# Shaping a nanobody against an Rrf2 family regulator

A long, positively charged arginine lies in a loop of this binding site, next to helices that offer a mix of nonpolar, polar and acidic side chains. The target is an Rrf2 family transcriptional regulator from the PVC group, possibly a single domain of the protein. All structures and binding effects here come from computation, and none from experiment.

Target sequence: MTPYGKVAQAAISSTSLLAEHYSATGSQRLNSREIAERRQLSQAIVGKVLTTLSQVGIVTGSPGPGGGYTLARAPRLITLSEVVAPFDRLEDTLMCPFGKGWCGTGPQCPLHQKLDQLRHQVSDFLTKTTLASFQT

Starting nanobody: QVQLQESGGGLVQPGGSLRLSCAASGTNFRIYPMGWYRQAPGKERELVASIRFSGRTKYAESVEGRFTISRDNVKNTLYLQMNSLKPEDTAMYYCRDEFTFSWGQGTQVTVSS

Predicted complex (target, then binder):
């Protein structure tokens, strides 16, 4: 089990490539086809990811011929949480072993406090890790 | 530090309306999903409504059509408009940041004649 879903994984994978090509003086723009080829992702998924990330200000650019995307700011200023939060249902992960009918609609399961701690650790990782991790 | 402060609770007659507010700070309010939960005495806390950055909402079946979740990204404030209130809606209402799993302190809503 991962702390994020398949679309969020594609978002991290796509933005990591943009981070590798980032420059303060002139970043290389990459379109959805180029990103999809380099990351072995569906071009349709990458296109939807980039559109959403543009709406939240993580990337800039345009789709279509002659278009392309760059990060909207330096990779060190962009957290993984900003990249995944638009796509992920973090609250739906790390469920208690008795299913969602126990926690959230009934008494706390015996593991509630430990699972809550784990959820906070995952959130902490995502909020404190930036795209700078992908710049060697 | 995420800080969530609810307000707008109170005593109201059946059929009445209330609007709850949750002022948020220390979180990425524009991007993170937010929710309202409630807990009646002797019962478990339950999801009432949630909203994502896109505006997509989800409601508990018991409140759908009567309650509306919304947010103001300029004021960093989450809202719950509660219409056609019933005695069964009596509970402590909590705001939650669904990405950081942080809770507010709660505001009491009491529906009785």
């Amino acid at each position: 089990m991962t702390p994020y879903g398949k679309v969020a994984q594609a978002a991290i994978s796509s933005t990591s490539l943009l981070a590798e090509h980032y420059s303060a003086t002139g970043s290389q723009r990459l379109n959805s086809r180029e990103i999809a080829e380099r990351r072995q992702l569906s071009q349709a998924i990458v296109g939807k990811v980039l559109t959403t990330l543009s709406q939240v200000g993580i990337v800039t650019g345009s789709p279509g011929p002659g278009g392309g995307y760059t990060l909207a700011r330096a990779p060190r200023l962009i957290t993984l949480s900003e990249v995944v939060a638009p796509f992920d249902r973090l609250e739906d992960t790390l469920m208690c072993p008795f299913g969602k009918g126990w926690c959230g609609t009934g008494p706390q399961c015996p593991l509630h406090q430990k699972l809550d701690q784990l959820r906070h650790q995952v959130s902490d990782f995502l909020t404190k890790t930036t795209l700078a991790s992908f710049q060697t | 530090q995420v800080q969530l402060q609810e307000s707008g609770g109170g005593l109201v007659q059946p059929g009445g309306s209330l609007r709850l507010s949750c002022a948020a700070s220390g979180t990425n309010f524009r991007i993170y999903p937010m929710g309202w939960y409630r807990q009646a005495p002797g019962k478990e806390r339950e999801l009432v409504a949630s909203i994502r950055f896109s505006g997509r909402t989800k409601y508990a079946e018991s409140v759908e059509g009567r309650f509306t979740i919304s947010r103001d990204n300029v004021k960093n404030t989450l809202y719950l408009q509660m219409n056609s209130l019933k005695p069964e809606d009596t509970a402590m209402y909590y705001c939650r940041d669904e990405f950081t799993f942080s809770w507010g302190q709660g505001t009491q809503v009491t529906v009785s004649s």

Residues are numbered sequentially along each chain, without an antibody numbering scheme. The nanobody's binding loops are CDR1, CDR2 and CDR3. Each trial is built on the best design so far and compared with it.

## The aromatic side chains

With F53L, would the binder hold the target more firmly? No, less firmly, according to the prediction. Phe53 in CDR2 rests on the target's Thr52, Val56 and Pro86, and with leucine no reliable complex emerges. This largely nonpolar patch may need a broader side chain.

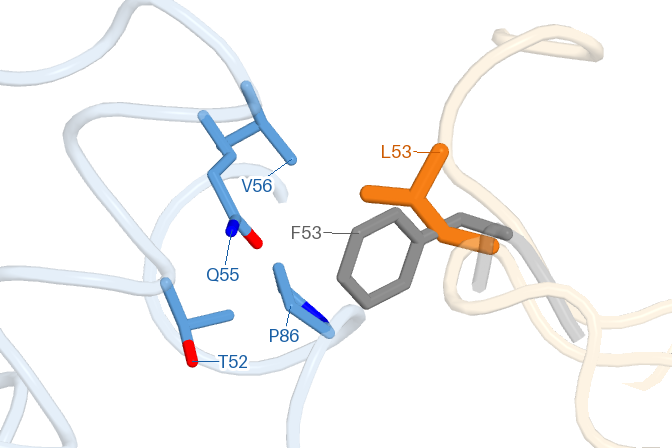
F53L beside the target's Thr52, Gln55, Val56 and Pro86, with the old side chain gray, the new one orange and target residues blue. Throughout, dashed lines are the polar contacts of just the one model drawn; the text goes by what most predictions agree on, which may be fewer bonds.

Does the F53P/F101Y variant bind more tightly or more loosely? More loosely, it is predicted. Proline removes the aromatic ring at position 53, while tyrosine adds a hydroxyl to CDR3's Phe101, which lies against the target's Leu90, Glu91 and Arg119. The variant cannot be placed with confidence, and either substitution could be responsible.

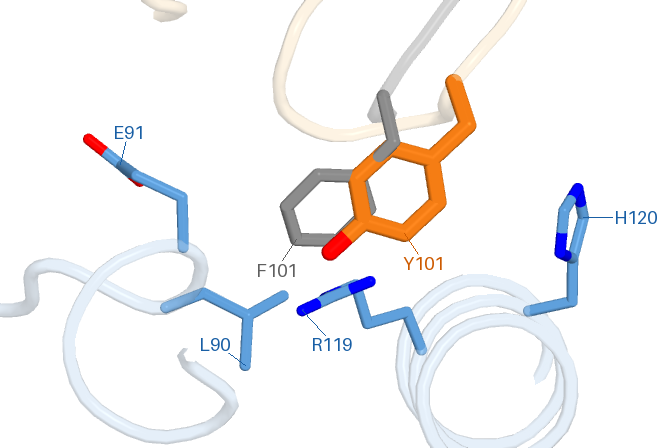
F101Y with the target's Leu90, Glu91, Arg119 and His120.

Is F101Y alone a better, worse or equivalent binder? Worse, by prediction. The added hydroxyl is enough to leave the binding arrangement uncertain, perhaps because it crowds the space the phenyl ring fills.

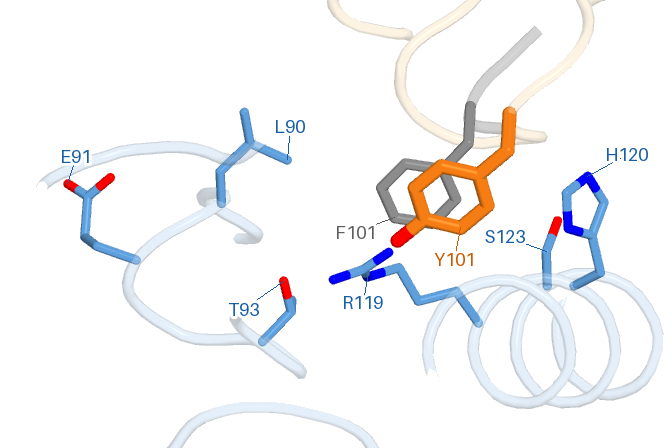
F101Y among the target's Leu90, Glu91, Thr93, Arg119, His120 and Ser123.

Is Y32N likely to make the binder stickier? No, it is expected to be less sticky. Tyr32 in CDR1 hydrogen-bonds to the target's Ser81 and lies against Ser81 and Ala85. Asparagine yields no trustworthy complex; although it can form hydrogen bonds, it probably lacks the reach and surface of tyrosine.

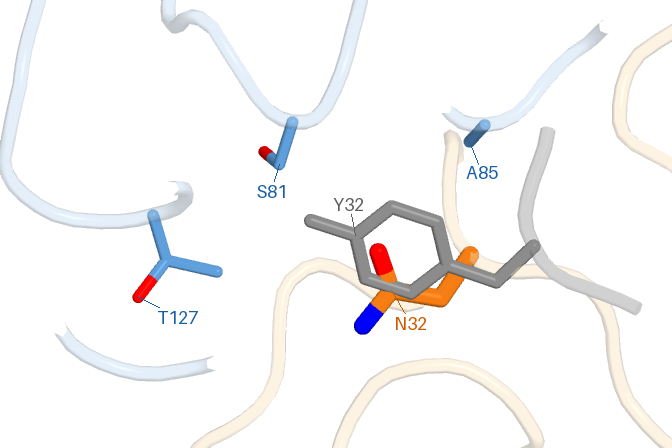
Y32N near the target's Ser81, Ala85 and Thr127.

## The polar side chains of CDR1 and CDR2

Would R30L give a firmer hold? No, the predicted hold is weaker. Arg30 in CDR1 touches the target's Val56 and hydrogen-bonds to its backbone. A leucine side chain cannot supply that bond, and the variant has no dependable placement.

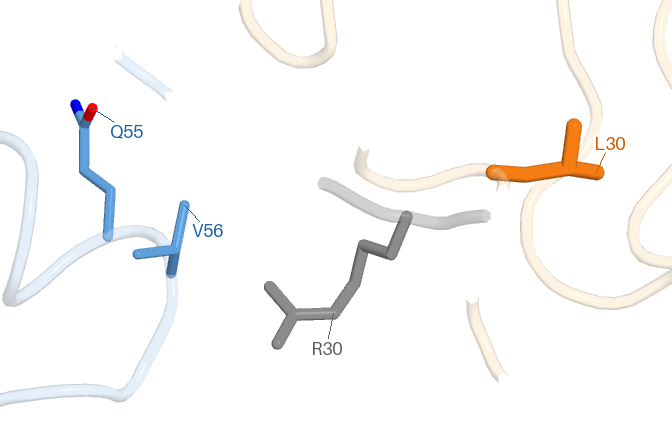
R30L laid onto the earlier design's pose, beside the target's Gln55 and Val56.

Does R52T tighten or loosen binding? It is predicted to loosen it. The binder's Arg52, in CDR2, hydrogen-bonds to the backbone of the target's Pro86 and Asp88, but also presses against the like-charged Arg89. Threonine removes the repulsion but is probably too short to keep the bonds, and no convincing complex results.

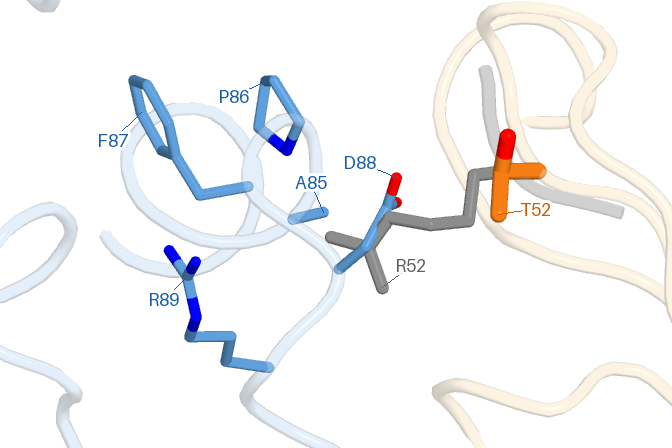
R52T beside the target's stretch from Ala85 to Arg89.

Is N28D better, worse or equivalent? It is a worse binder in the model. Asn28 in CDR1 only grazes the target's Glu82. Aspartate would bring a negative charge near that acid, a plausible cost, though the variant's position is too uncertain to confirm it.

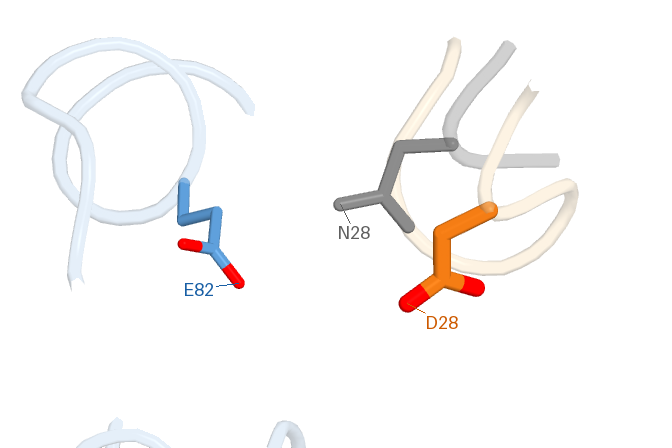
N28D laid onto the earlier design's pose, near the target's Glu82.

Should R30M make the binder stickier? No, less sticky is the prediction, again without a reliable complex. Methionine is long and flexible but, like leucine, lacks arginine's charge and its ability to bond to the target's Val56 backbone. Nonpolar contact alone seems insufficient here.

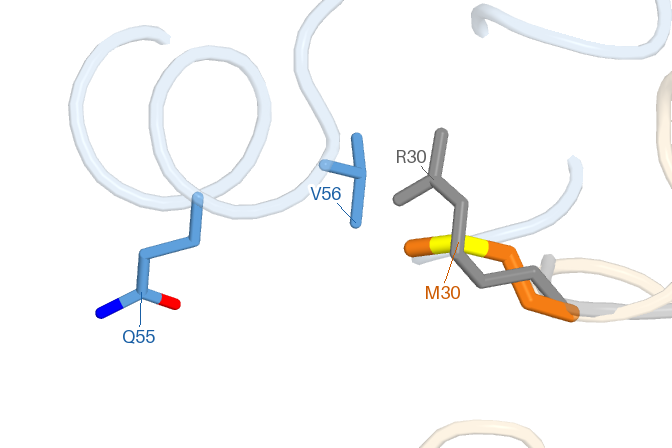
R30M beside the target's Gln55 and Val56.

Would R52K/F99Y hold the target more firmly? No, the computed hold is less firm. Lysine keeps the charge at position 52 with fewer hydrogen-bonding options. Tyrosine enlarges CDR3's Phe99, which nestles among the target's Ser81, Val84, Ala85, Leu90 and Leu126. With no credible pose, the two effects cannot be separated.

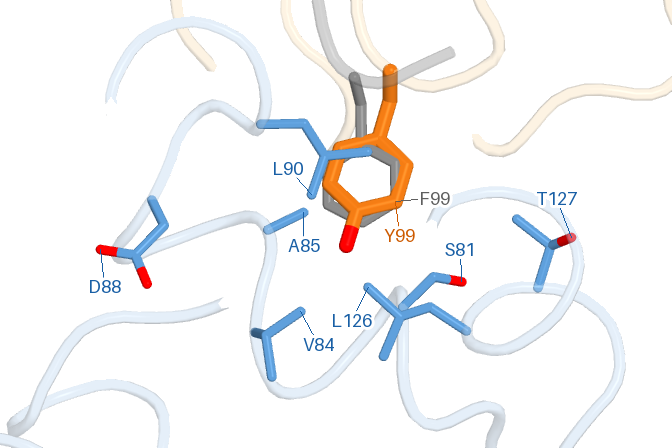
F99Y among the target's Ser81, Val84, Ala85, Leu90 and Leu126.

## The surface around the target's Pro86 and Glu91

Does the F53W variant bind more tightly or more loosely? More tightly, the model predicts. Tryptophan keeps the contacts with the target's Thr52, Val56 and Pro86 and adds a hydrogen bond to the Pro86 backbone, while the binder's Phe99 now also touches Thr127. A broad ring carrying an NH donor appears to suit a nonpolar patch with an available carbonyl. F53W is carried forward.

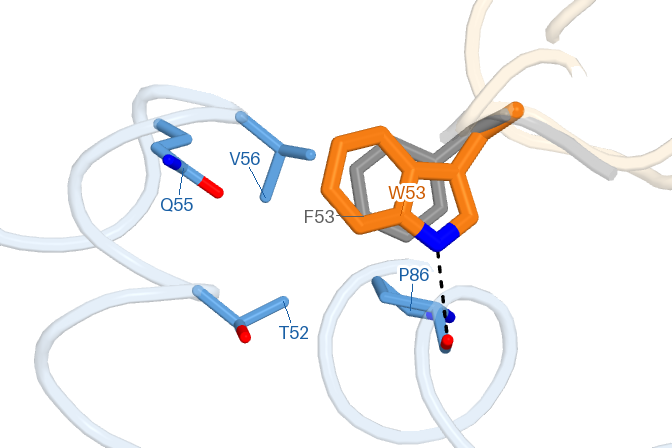
F53W with the target's Thr52, Gln55, Val56 and Pro86.

Is E98L/F99Q better, worse or equivalent? It is predicted to be a far better binder. In CDR3, Glu98 sits close to the target's like-charged Glu91, whereas Leu98 simply packs against it. Gln99 gives up much of phenylalanine's nonpolar contact but hydrogen-bonds to the target's Ser81, still touches Ala85 and keeps the backbone bond to Ser123.

Elsewhere, the binder's Tyr32 reaches Glu82, and its Arg52 gains a bond to the Ala85 backbone and a salt bridge with Glu91. Relieved repulsion and new polar contacts may both help, but neither substitution is tested alone. Both are kept.

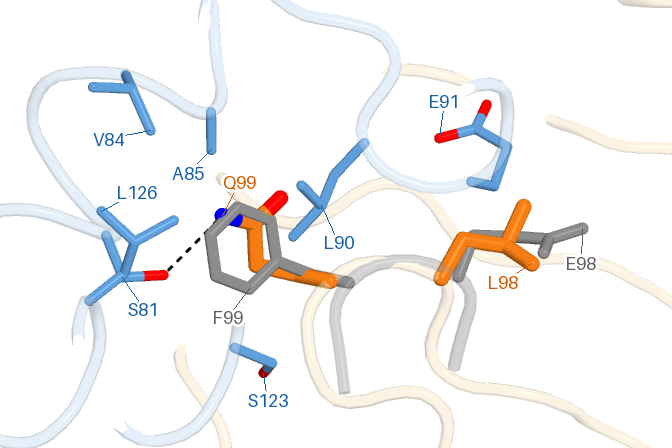
E98L/F99Q with the target's Ser81, Ala85, Leu90, Glu91 and Ser123.

Is R52F likely to add stickiness? No, predicted binding weakens. Phenylalanine rests on the target's Pro86 and Arg89 but forfeits arginine's backbone hydrogen bonds and its Glu91 salt bridge. The binder's Phe101 also loses a backbone bond to His120. Nonpolar packing apparently does not repay these losses.

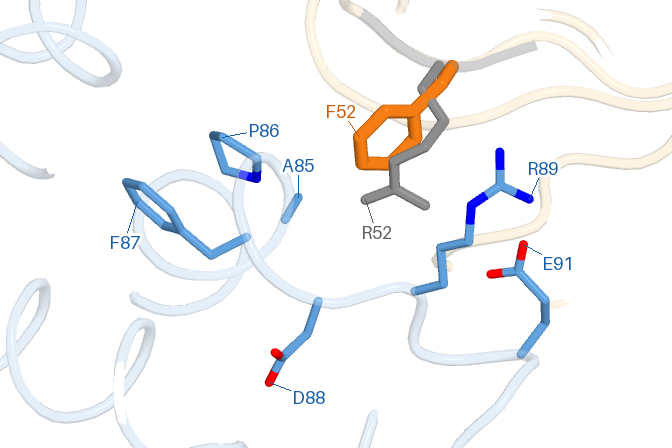
R52F beside the target's Ala85, Pro86, Asp88, Arg89 and Glu91.

With L98R, would the grip be firmer? No, the modelled grip is less firm. Arg98 still lies against the target's Glu91 and even forms a salt bridge with it. However, the binder's Ile31 and Tyr32 lose contact with Glu82, and Trp53 with Gln55. The attractive charge pair may come at the cost of the wider fit.

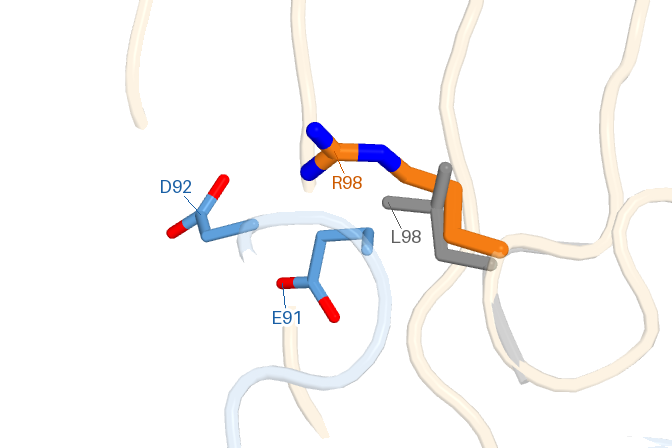
L98R near the target's Glu91 and Asp92.

Does F101H bind more tightly or more loosely? Far more loosely, by prediction. Phe101 now spans the target's Leu90, Glu91, Arg119, His120 and Ser123; histidine keeps only Arg119 and His120, including the backbone bond to the latter. The binder's Ile31 and Tyr32 leave Glu82 and its Arg52 loses the Ala85 bond, although framework Glu44 gains a bond to the target's Gln108 backbone. The smaller, more polar ring seems to fill this site poorly.

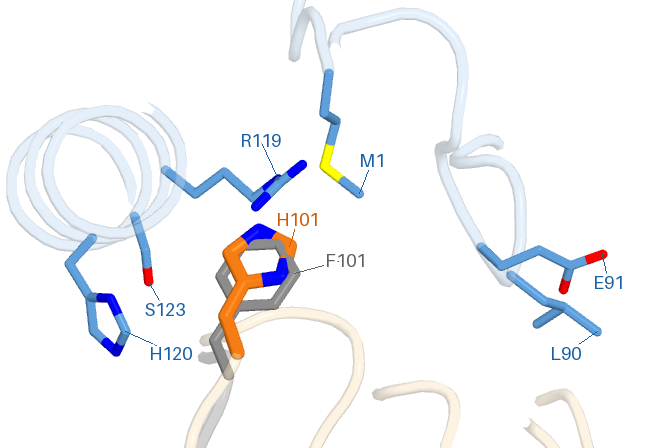
F101H among the target's Leu90, Glu91, Arg119, His120 and Ser123.

Is R52D better, worse or equivalent? Better, in the prediction. Aspartate surrenders arginine's backbone bonds and salt bridge and only brushes the target's Arg89, but its neighbors engage. The binder's Pro33 packs against Arg89, Ser50 hydrogen-bonds to it, and Lys58 forms a salt bridge with Asp92. Meanwhile, Gln99 leaves the target's Ala85 and Phe101 loses its His120 backbone bond.

A short, negative side chain plausibly makes Arg89 easier to accommodate. Removing the positive charge does not seem sufficient, since phenylalanine and, in the starting design, threonine both fare worse than arginine. R52D joins the best design so far.

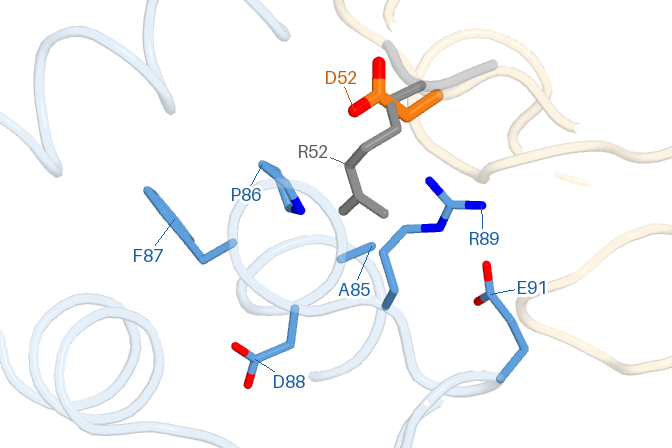
R52D beside the target's Ala85, Pro86, Asp88, Arg89 and Glu91.

## The contacts flanking the target's Arg89

Is S50V/W53P likely to make the binder stickier? No, it is expected to be far less sticky. In CDR2, valine lacks the hydroxyl of Ser50, which bonds to the target's Arg89. Proline removes tryptophan's broad ring and its donor to the Pro86 backbone. No reliable complex emerges, and the share of each loss is unknown.

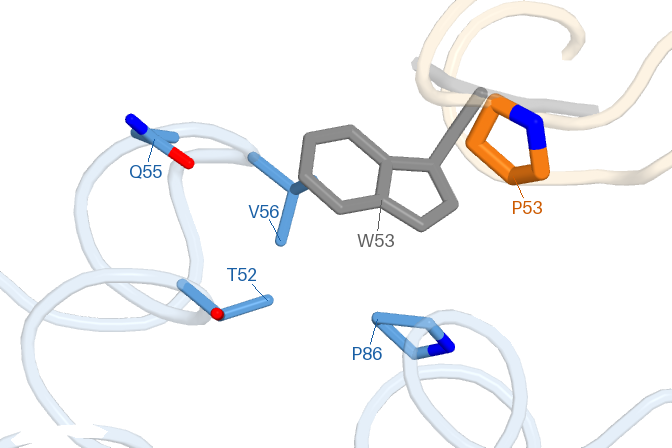
W53P laid onto the earlier design's pose, with the target's Thr52, Gln55, Val56 and Pro86.

Would Y32F/F101L hold on more firmly? No, the prediction is a weaker hold. Phe32 still packs on the target's Ser81, Glu82 and Ala85 but cannot hydrogen-bond to Ser81. Leu101 keeps most of phenylalanine's contacts but misses Glu91. The binder's Gln99 regains Ala85 while losing its Ser81 bond and Leu90 contact. Losing both bonds to Ser81 may matter, though neither substitution is isolated.

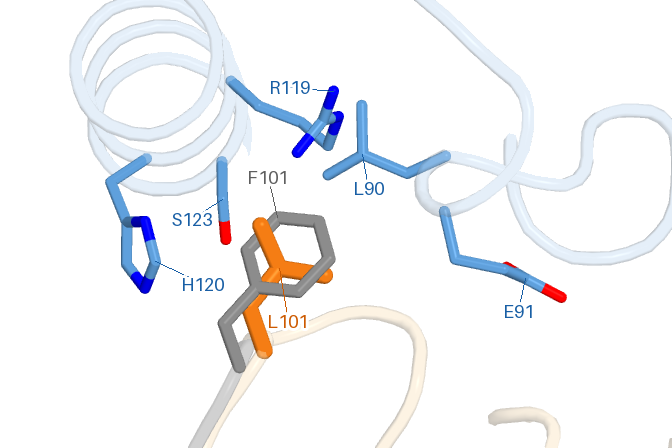
F101L with the target's Leu90, Glu91, Arg119, His120 and Ser123.

Does the Y32H/P33I variant bind more tightly or more loosely? Far more loosely, as computed. Histidine shortens the side chain that reaches the target's Ser81, and isoleucine replaces the rigid proline resting on Arg89. These adjacent substitutions could reshape CDR1, but the pose is too uncertain to show how.

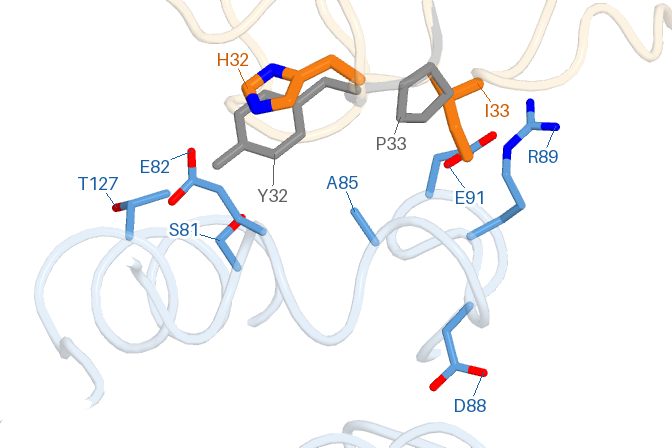
Y32H/P33I laid onto the earlier design's pose, near the target's Ser81, Glu82, Ala85 and Arg89.

## What this target wants from a binder

The best design overall carries R52D/F53W/E98L/F99Q. It is predicted to bind far better than the starting nanobody, and its interface is modelled with confidence.

Final sequence: QVQLQESGGGLVQPGGSLRLSCAASGTNFRIYPMGWYRQAPGKERELVASIDWSGRTKYAESVEGRFTISRDNVKNTLYLQMNSLKPEDTAMYYCRDLQTFSWGQGTQVTVSS

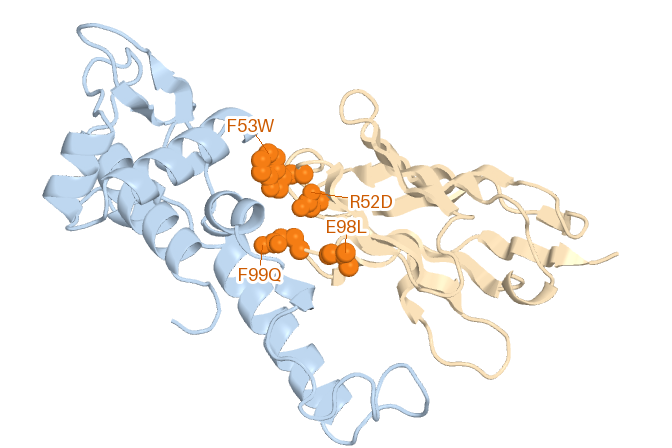
The whole final complex, with the target pale blue, the binder pale orange and the side chains that differ from the start as orange spheres.

The predictions favor aromatic side chains at three binder positions. Tryptophan at 53 covers the target's Thr52, Val56 and Pro86 and bonds to the backbone. Phenylalanine at 101 spans Leu90, Glu91, Arg119, His120 and Ser123. Tyrosine at 32 combines packing with a hydrogen bond to Ser81.

Facing the target's Arg89, they favor a short acid at binder position 52, with Pro33 and Ser50 making the direct contacts and Lys58 pairing with Asp92. In CDR3, they favor Leu98 against the target's Glu91 together with Gln99 bonding to Ser81. In CDR1, Arg30 and Asn28 are worth keeping, since they end up hydrogen-bonded to the target's Gln55 backbone and Glu82 respectively, with Ile31 packing nearby.

The predictions argue against smaller side chains at binder positions 32 and 53, tyrosine or histidine at 101, nonpolar replacements at 30 and an acid at 28. They also caution against judging a substitution by its own contacts: Arg98 gains a salt bridge and fares worse, while Asp52 gives one up and fares better.